A glutamate on a helix of the ribonuclease P protein component from Bellilinea sits at the heart of this binding site, surrounded by leucines, polar side chains and charged groups. The binder is a nanobody (VHH).

Target sequence: MKRKFRLRRSNDFKRVRQSGKSFTHPFVVLSVLSNEEGQLRIGITASKAVGSAVDRNRAKRRLRAVVDGLLPRMQAGWDVVLIARKPVLTADFEDLTQSVLELLTRAHVIVENGTRFDDRA

Starting nanobody: QVQLQESGGGLVQPGGSLRLSCAASGLTSSRALWSWYRQAPGKERELVATTSYYFEEPQYADSVKGRFTISRDNAKNTVSLQMNSLKPEDTAVYYCNLLRLARGGPVNYWGQGTQVTVSS

Here is the predicted structure of the unmutated complex.
Amino acid sequence: MKRKFRLRRSNDFKRVRQSGKSFTHPFVVLSVLSNEEGQLRIGITASKAVGSAVDRNRAKRRLRAVVDGLLPRMQAGWDVVLIARKPVLTADFEDLTQSVLELLTRAHVIVENGTRFDDRA
Amino acid sequence: QVQLQESGGGLVQPGGSLRLSCAASGLTSSRALWSWYRQAPGKERELVATTSYYFEEPQYADSVKGRFTISRDNAKNTVSLQMNSLKPEDTAVYYCNLLRLARGGPVNYWGQGTQVTVSS
């Protein structure tokens, strides 16, 4: 994930988790907070319940790969924190991606693509 | 090709009830985000309710909490919206939406909409 999209400070993670709106999923906890800088900034971490440092780093890498694939669909103006839960280690990658997509959509972070008429099958 | 077909709209008096239904054809996985949206004349489309396989519980717009209930039937690939205690402000075209990850990325599927009119 490019530097311009990173949420960099521990105080920023704390601020988003404490002041933002949170959405819980068996794989991931999502917290979002609008920002006045008009930027998209993303922090990824893992809960201690995931396990060892090796397991937590692997969980973070899996979530980063998911987020990298979804970046084109995410709109600016949000600070986003994703916290991996233990099932991230074994989840199928497509299921993990679908789950994060659903969370981001509920949080209004996903940019709508196309028109209503173009979206009809 | 996934296609959505909505039903159950109509005219109802204030305080009445309606049940909307949306059936998906061509859907091979229960892993999708189902939503109901509505659009009143002169207003922007708004989210009413969402559910999915992975949500702990459905999410609702504040204006419909306690009155509307979204439910899924994975075996029939349908979602329903039970609308109780209807008010004139609920008058709108209601749209079914399904969001899922496809080979080329996320895809939204939309129904054509069904009219709900709440009038005395």

Residues are numbered sequentially along each chain, not by an antibody scheme. Every structure and binding effect described here is computed, and none is measured. Each trial alters the working design, the best one so far, and is compared with it.

## Trial 1: A CDR2 tyrosine

The binder's Y54 rests against target H25 and F27. What does Y54T do?

It gives a predicted loss, and the variant cannot be placed reliably on the target. Threonine is probably too short to cover the surface that the aromatic ring reaches.

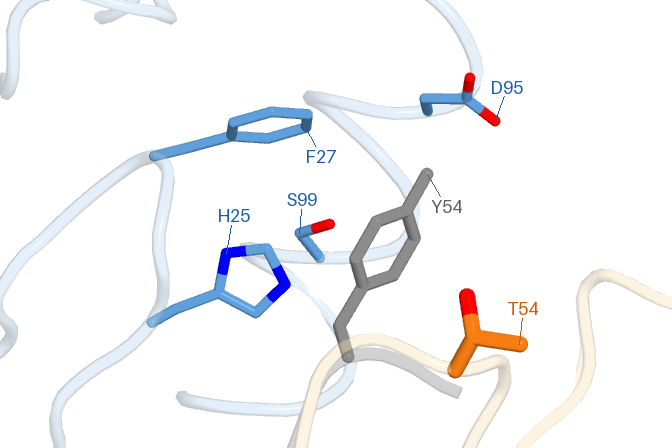
Y54T near target H25, F27, D95 and S99, with the old side chain gray, the new one orange and target residues blue. These views use one predicted model apiece and draw its polar contacts as dashes; the text goes by what most predictions agree on, which may be fewer bonds.

## Trial 2: A CDR1 leucine

How does L33N fare, given that the binder's leucine lies against target E102 and T105?

It scores far below the working design, with no dependable binding geometry. Asparagine is similar in size but polar, which suggests that the carbon atoms of these target side chains prefer a nonpolar neighbor.

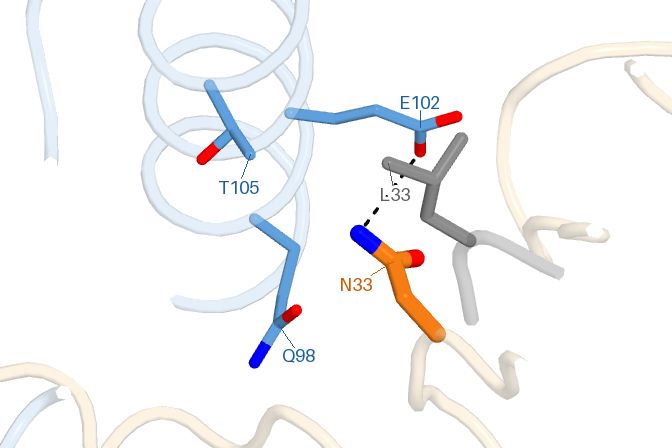
L33N beside target Q98, E102 and T105.

## Trial 3: Arginine to lysine

In CDR1, R31 touches target D95 and forms a salt bridge with it. Does R31K make a difference?

The substitution is predicted to boost binding and is carried forward. Lysine keeps both the packing and the salt bridge, so the contacts do not explain the gain.

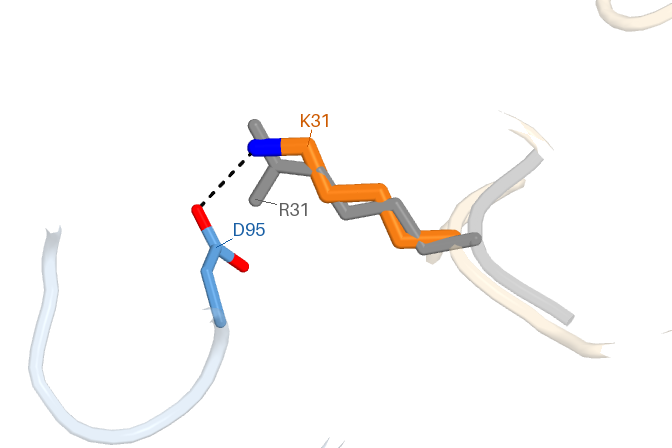
R31K beside target D95.

## Trial 4: Across the loops

Binder A32 grazes target Q98 and E102, while L33 and S52 hydrogen-bond to that glutamate. In CDR3, L99 contacts target Q98, L101 and T105. What follows from A32V+L33I+S52A+L99F?

The result is a large predicted loss, without a trustworthy pose. The bulkier phenylalanine may crowd the target helix, but no substitution is tested alone.

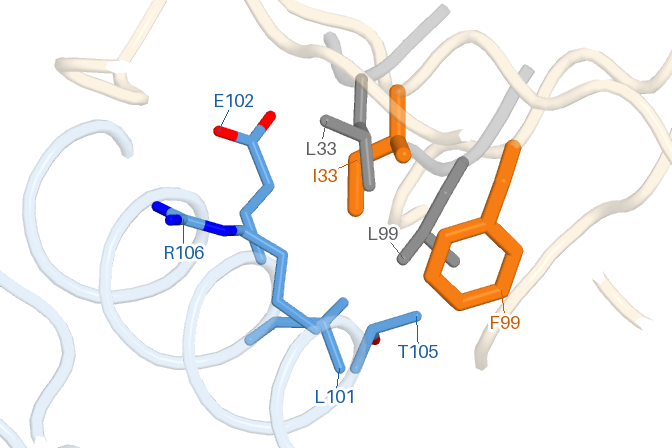
L99F and L33I with target L101, E102, T105 and R106.

## Trial 5: Hydroxyls and branching

Binder L33 meets target E102, Y53 has no steady partner, and Y54 lies against target H25, P26 and F27. Where does L33I+Y53F+Y54F land?

It scores about level with the working design and is not kept. In a shifted pose, I33 reaches target L101, E102 and T105, F54 spreads from target H25 onto the helix, and the CDR2 backbone hydrogen-bonds to target E102. Contacts given up by binder K31 and L99 may offset these additions.

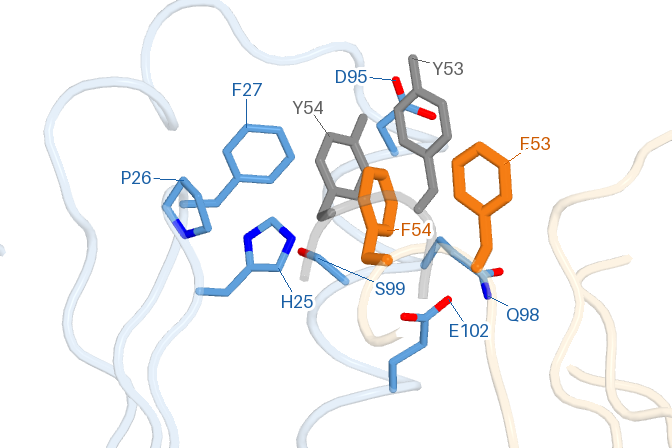
Y54F and Y53F with target H25, F27, Q98 and E102.

## Trial 6: Serines and a glycine

Binder S30 makes no lasting contact, S52 hydrogen-bonds to target E102, and G104 in CDR3 brushes target R73. What is the effect of S30N+S52A+G104L?

The combination is computed to be strongly unfavorable, and its placement is uncertain. Removing the S52 hydroxyl or restricting a flexible glycine could contribute, though the effects cannot be separated.

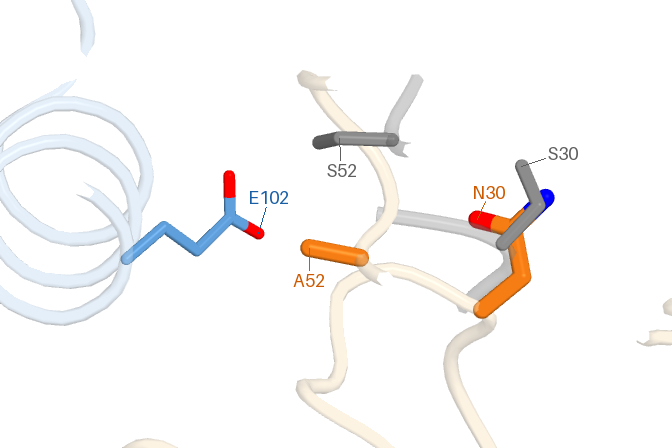
S52A and S30N with target E102.

## Trial 7: Isoleucine and arginine

The binder's L33 touches target E102 and bonds to it through the backbone, while G105 in CDR3 skims target R73. How does L33I+G105R compare?

It outperforms the working design in silico and replaces it. The pose shifts: I33 nestles against target L101, E102 and T105, and the backbone of binder Y53 bonds to target E102. The backbone bond from binder L99 to target Q98 disappears, and the new arginine finds no steady partner. Isoleucine's branched shape may suit the helix, but neither substitution can take sole credit.

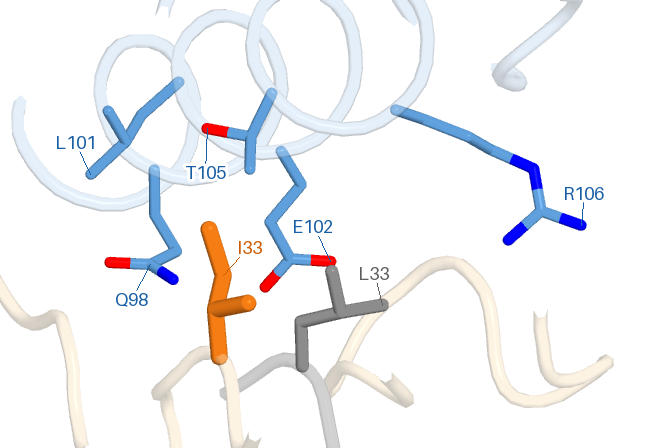
L33I among target Q98, L101, E102, T105 and R106.

## Trial 8: CDR1 and late CDR3

Binder I33 covers target L101, E102 and T105. In CDR3, P106 sits against target L70, R73 and L101, and N108 hydrogen-bonds to target E112. What comes of I33F+P106V+N108S?

This variant underperforms badly in silico. S108 keeps the hydrogen bond, but F33 loses target L101 and V106 loses target L70. A poorer fit against these leucines is a plausible cause.

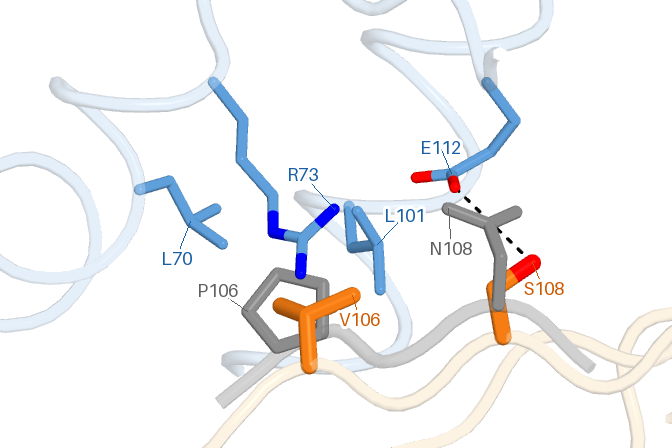
P106V and N108S with target L70, R73, L101 and E112.

## Trial 9: A ring and an amide

F55 in CDR2 contacts target T24, H25, E102, L103 and R106, and binder N108 bonds to target E112. Does F55V+N108Q help or hurt?

It is predicted to diminish binding. V55 retains a backbone bond to target E102 but packs only against R106, while Q108 switches to the backbone of target N113. Valine probably underfills the space between the target's strand and helix, although the glutamine may also matter.

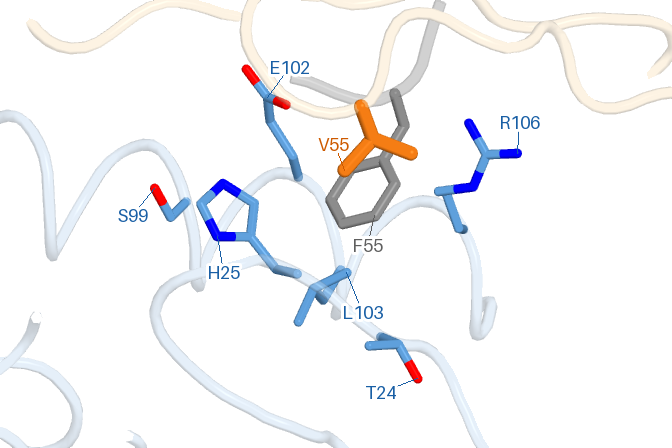
F55V among target T24, H25, E102, L103 and R106.

## Trial 10: Hydroxyls in CDR2

Binder A32 lightly touches target Q98 and E102, and S52, Y53 and Y54 all hydrogen-bond to that glutamate, the tyrosines through their backbones. What does A32V+S52A+Y53F+Y54F bring?

It brings a large predicted loss. The nanobody adopts a different pose, with F54 against target Q98 and L101 and the other new residues out of steady contact. Losing these CDR2 bonds to target E102 is the likely cost, but which substitution causes the move is unclear.

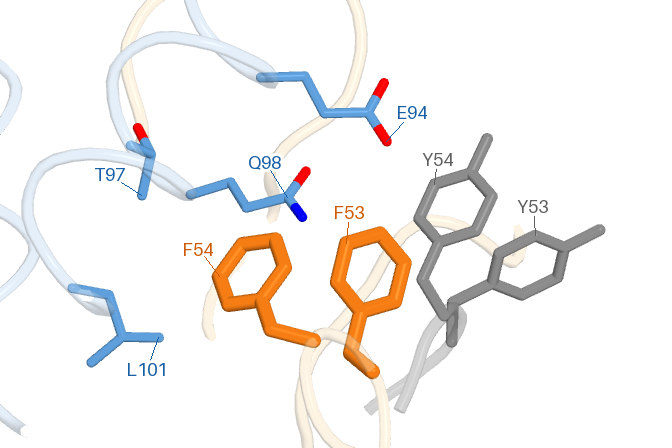
Y54F and Y53F near target E94, T97, Q98 and L101, with the old binder laid onto the new pose.

## Trial 11: A proline in CDR1

Binder S29 has no regular partner, A32 just reaches target Q98 and E102, and the Y53 backbone bonds to that glutamate. How does S29T+A32P+Y53V perform?

It scores below the working design. The pose shifts, none of the new residues holds a steady contact, and framework L47 meets target H108. Proline and valine both restrict the backbone and may reshape their loops.

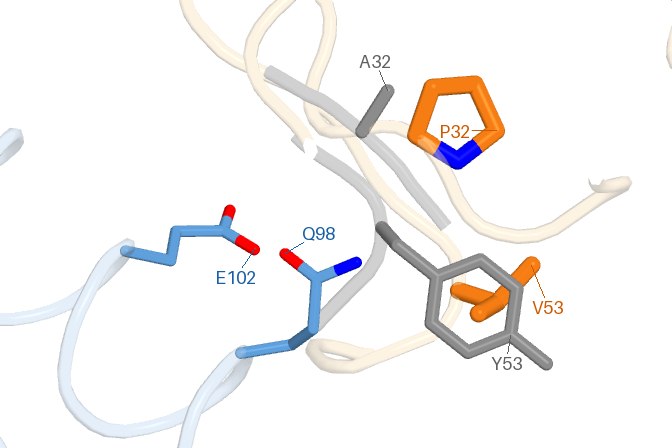
A32P and Y53V with target Q98 and E102.

## Trial 12: A glycine in CDR2

Binder I33, Y53 and Y54 all engage target E102, with Y54 also touching target H25, Q98 and S99. What happens with I33L+Y53G+Y54F?

The set is computed to be highly unfavorable, and no convincing complex emerges. Glycine may loosen the backbone that bonds to the glutamate, and the return to leucine may add to the cost.

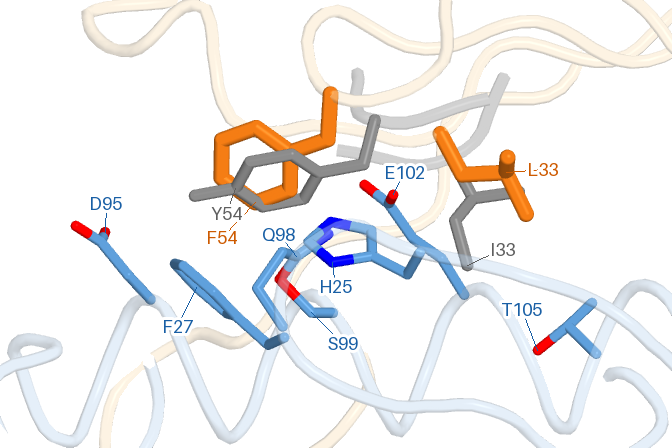
Y54F and I33L with target H25, Q98, E102 and T105.

## Trial 13: Smaller side chains

Binder I33 and S52 contact target E102, the backbone of binder E57 bonds to target R106, and binder L99 leans on target L101. What is expected of I33V+S52G+E57A+L99G?

It is predicted to diminish binding sharply, leaving the pose unresolved. Trimming so many side chains probably removes packing surface while making the loops more mobile.

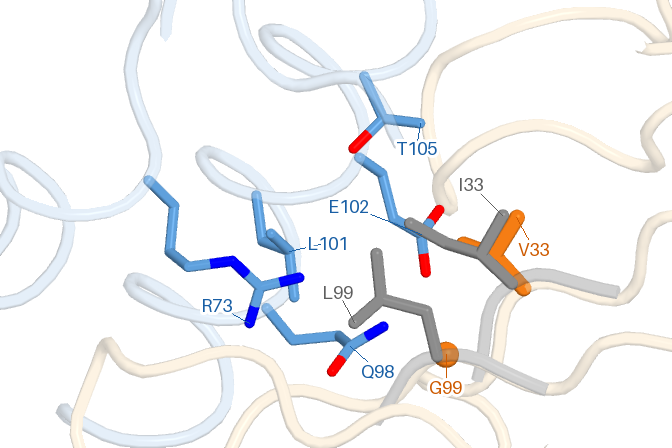
I33V and L99G laid onto the earlier design's pose, near target Q98, L101, E102 and T105.

## Trial 14: Added charges

Binder S52 bonds to target E102, while in CDR3 G104 lacks a steady contact and V107 grazes target R73. How does S52K+G104R+V107E turn out?

It scores far below the working design and has no reliable pose. The lysine and glutamate look complementary to the nearby target charges, but lysine may simply not fit in a space occupied by serine.

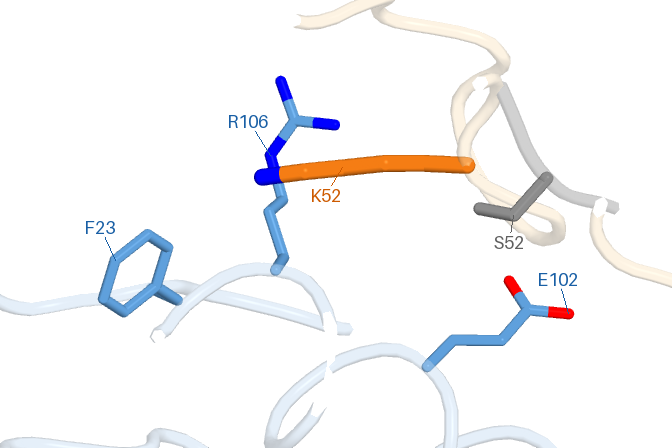
S52K laid onto the earlier design's pose, near target F23, E102 and R106.

## Trial 15: More polar side chains

Binder K31 pairs with target D95, and F55 spans target residues including H25 and L103. Binder A32 brushes target Q98 and E102, as V107 does target R73. What does K31R+A32E+F55Q+V107Y yield?

A large predicted loss follows, with no well-defined complex. Possible causes include removing the F55 ring, placing an acid near target E102 and undoing the earlier lysine substitution.

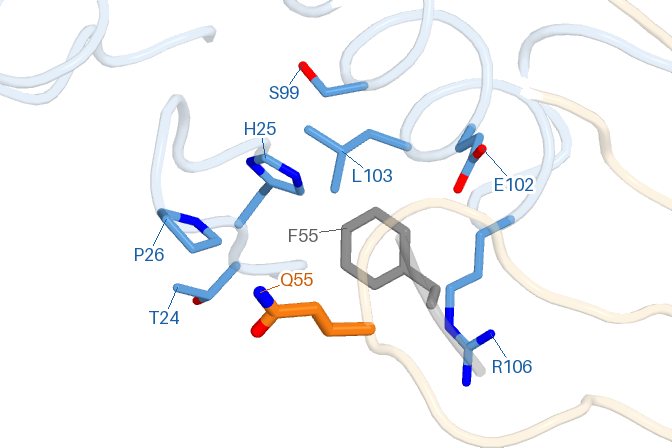
F55Q laid onto the earlier design's pose, near target T24, H25, E102, L103 and R106.

## Trial 16: An aspartate in CDR3

Binder A32 skims target Q98 and E102, S52 hydrogen-bonds to that glutamate, and N108 bonds to target E112. Which way does A32V+S52A+N108D go?

It gives a predicted gain and becomes the working design. D108 forms a salt bridge with target R73, touches E112 and N113, and bonds to the N113 backbone. A52 still rests on target E102, while V32 only grazes target Q98.

The new charge pair is a plausible source of the gain, though it is not isolated. A32V and S52A also appear in the large losses of trials 4 and 10, so a poor combination does not rule out each of its members.

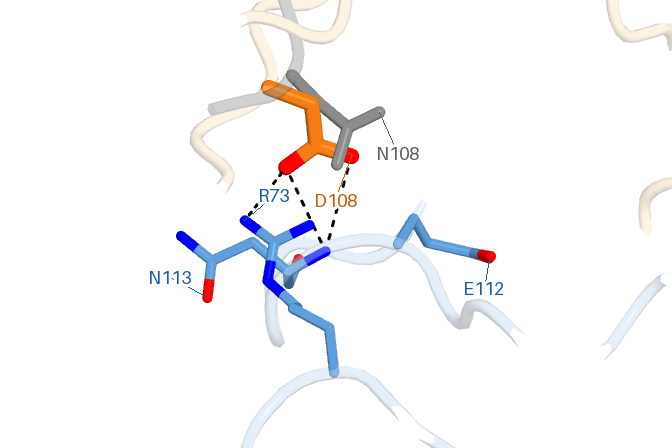
N108D with target R73, E112 and N113.

## Trial 17: Moving a proline

Binder Y54 now hydrogen-bonds to target D95 and contacts Q98 and E102. E56 and P58 in CDR2 and A102 in CDR3 have no steady partners. What results from Y54F+E56P+P58G+A102V?

The set is computed to be favorable and is kept. F54 lies against target H25, D95, Q98, S99 and E102, retaining its backbone bond to E102. The other new residues make no lasting contact, and binder E57 loses its backbone bond to target R106. Broader ring packing or an altered loop shape may be responsible, but Y54F has mixed results in other combinations.

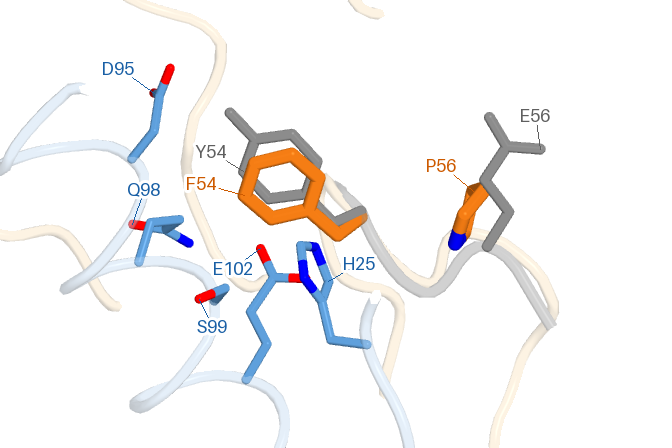
Y54F and E56P with target H25, D95, Q98, S99 and E102.

## Trial 18: Along the helix

Binder K31 pairs with target D95, A52 touches target E102, and F54 lies between target H25 and the helix. The binder's L101 meets target T97, Q98 and L101. How does K31R+A52N+F54N+L101H fare?

It underperforms by a wide margin in silico and cannot be positioned with confidence. Polar replacements for nonpolar packing residues probably cost more to strip of water than they recover in hydrogen bonds.

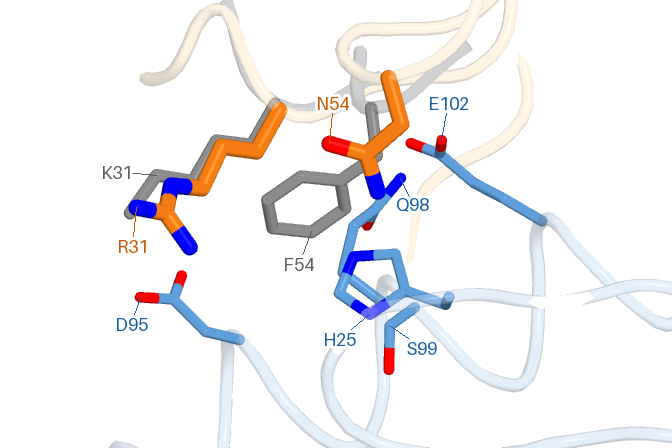
F54N and K31R laid onto the earlier design's pose, near target H25, D95, Q98, S99 and E102.

## What the predictions favor

The best design overall comes from trial 17 and scores far above the starting nanobody, with a confidently modelled interface. It carries R31K+A32V+L33I+S52A+Y54F+E56P+P58G+A102V+G105R+N108D.

Final sequence: QVQLQESGGGLVQPGGSLRLSCAASGLTSSKVIWSWYRQAPGKERELVATTAYFFPEGQYADSVKGRFTISRDNAKNTVSLQMNSLKPEDTAVYYCNLLRLVRGRPVDYWGQGTQVTVSS

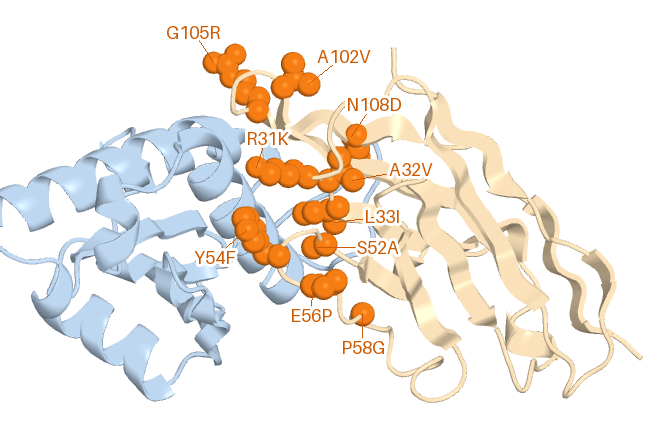
The final complex, with the target pale blue, the binder pale orange and side chains that differ from the start as orange spheres.

At the center, the predictions favor meeting target E102 with backbone hydrogen bonds from binder positions 53 to 55. Around it they favor an aliphatic residue such as isoleucine at binder position 33, a small one at 52, and aromatic rings at 54 and 55 between target H25 and the helix. In CDR3, nonpolar L99, L101 and P106 cover the patch around the target's L101, with the proline also reaching target L70 and R73.

At the edges, the favored design pairs charges: binder K31 with target D95, binder D108 with target R73, and framework R45 with target E112. Framework Y37 and W110 also meet target E112, and binder Q59 bonds to the backbone of target R106.

Single substitutions argue against asparagine at binder position 33 and threonine at 54. With less certainty, since the evidence comes from combinations, the predictions also disfavor a bulky ring at 33, larger residues at 52, loss of the ring at 55, glycine at 53, and replacement of binder L99, L101 or P106.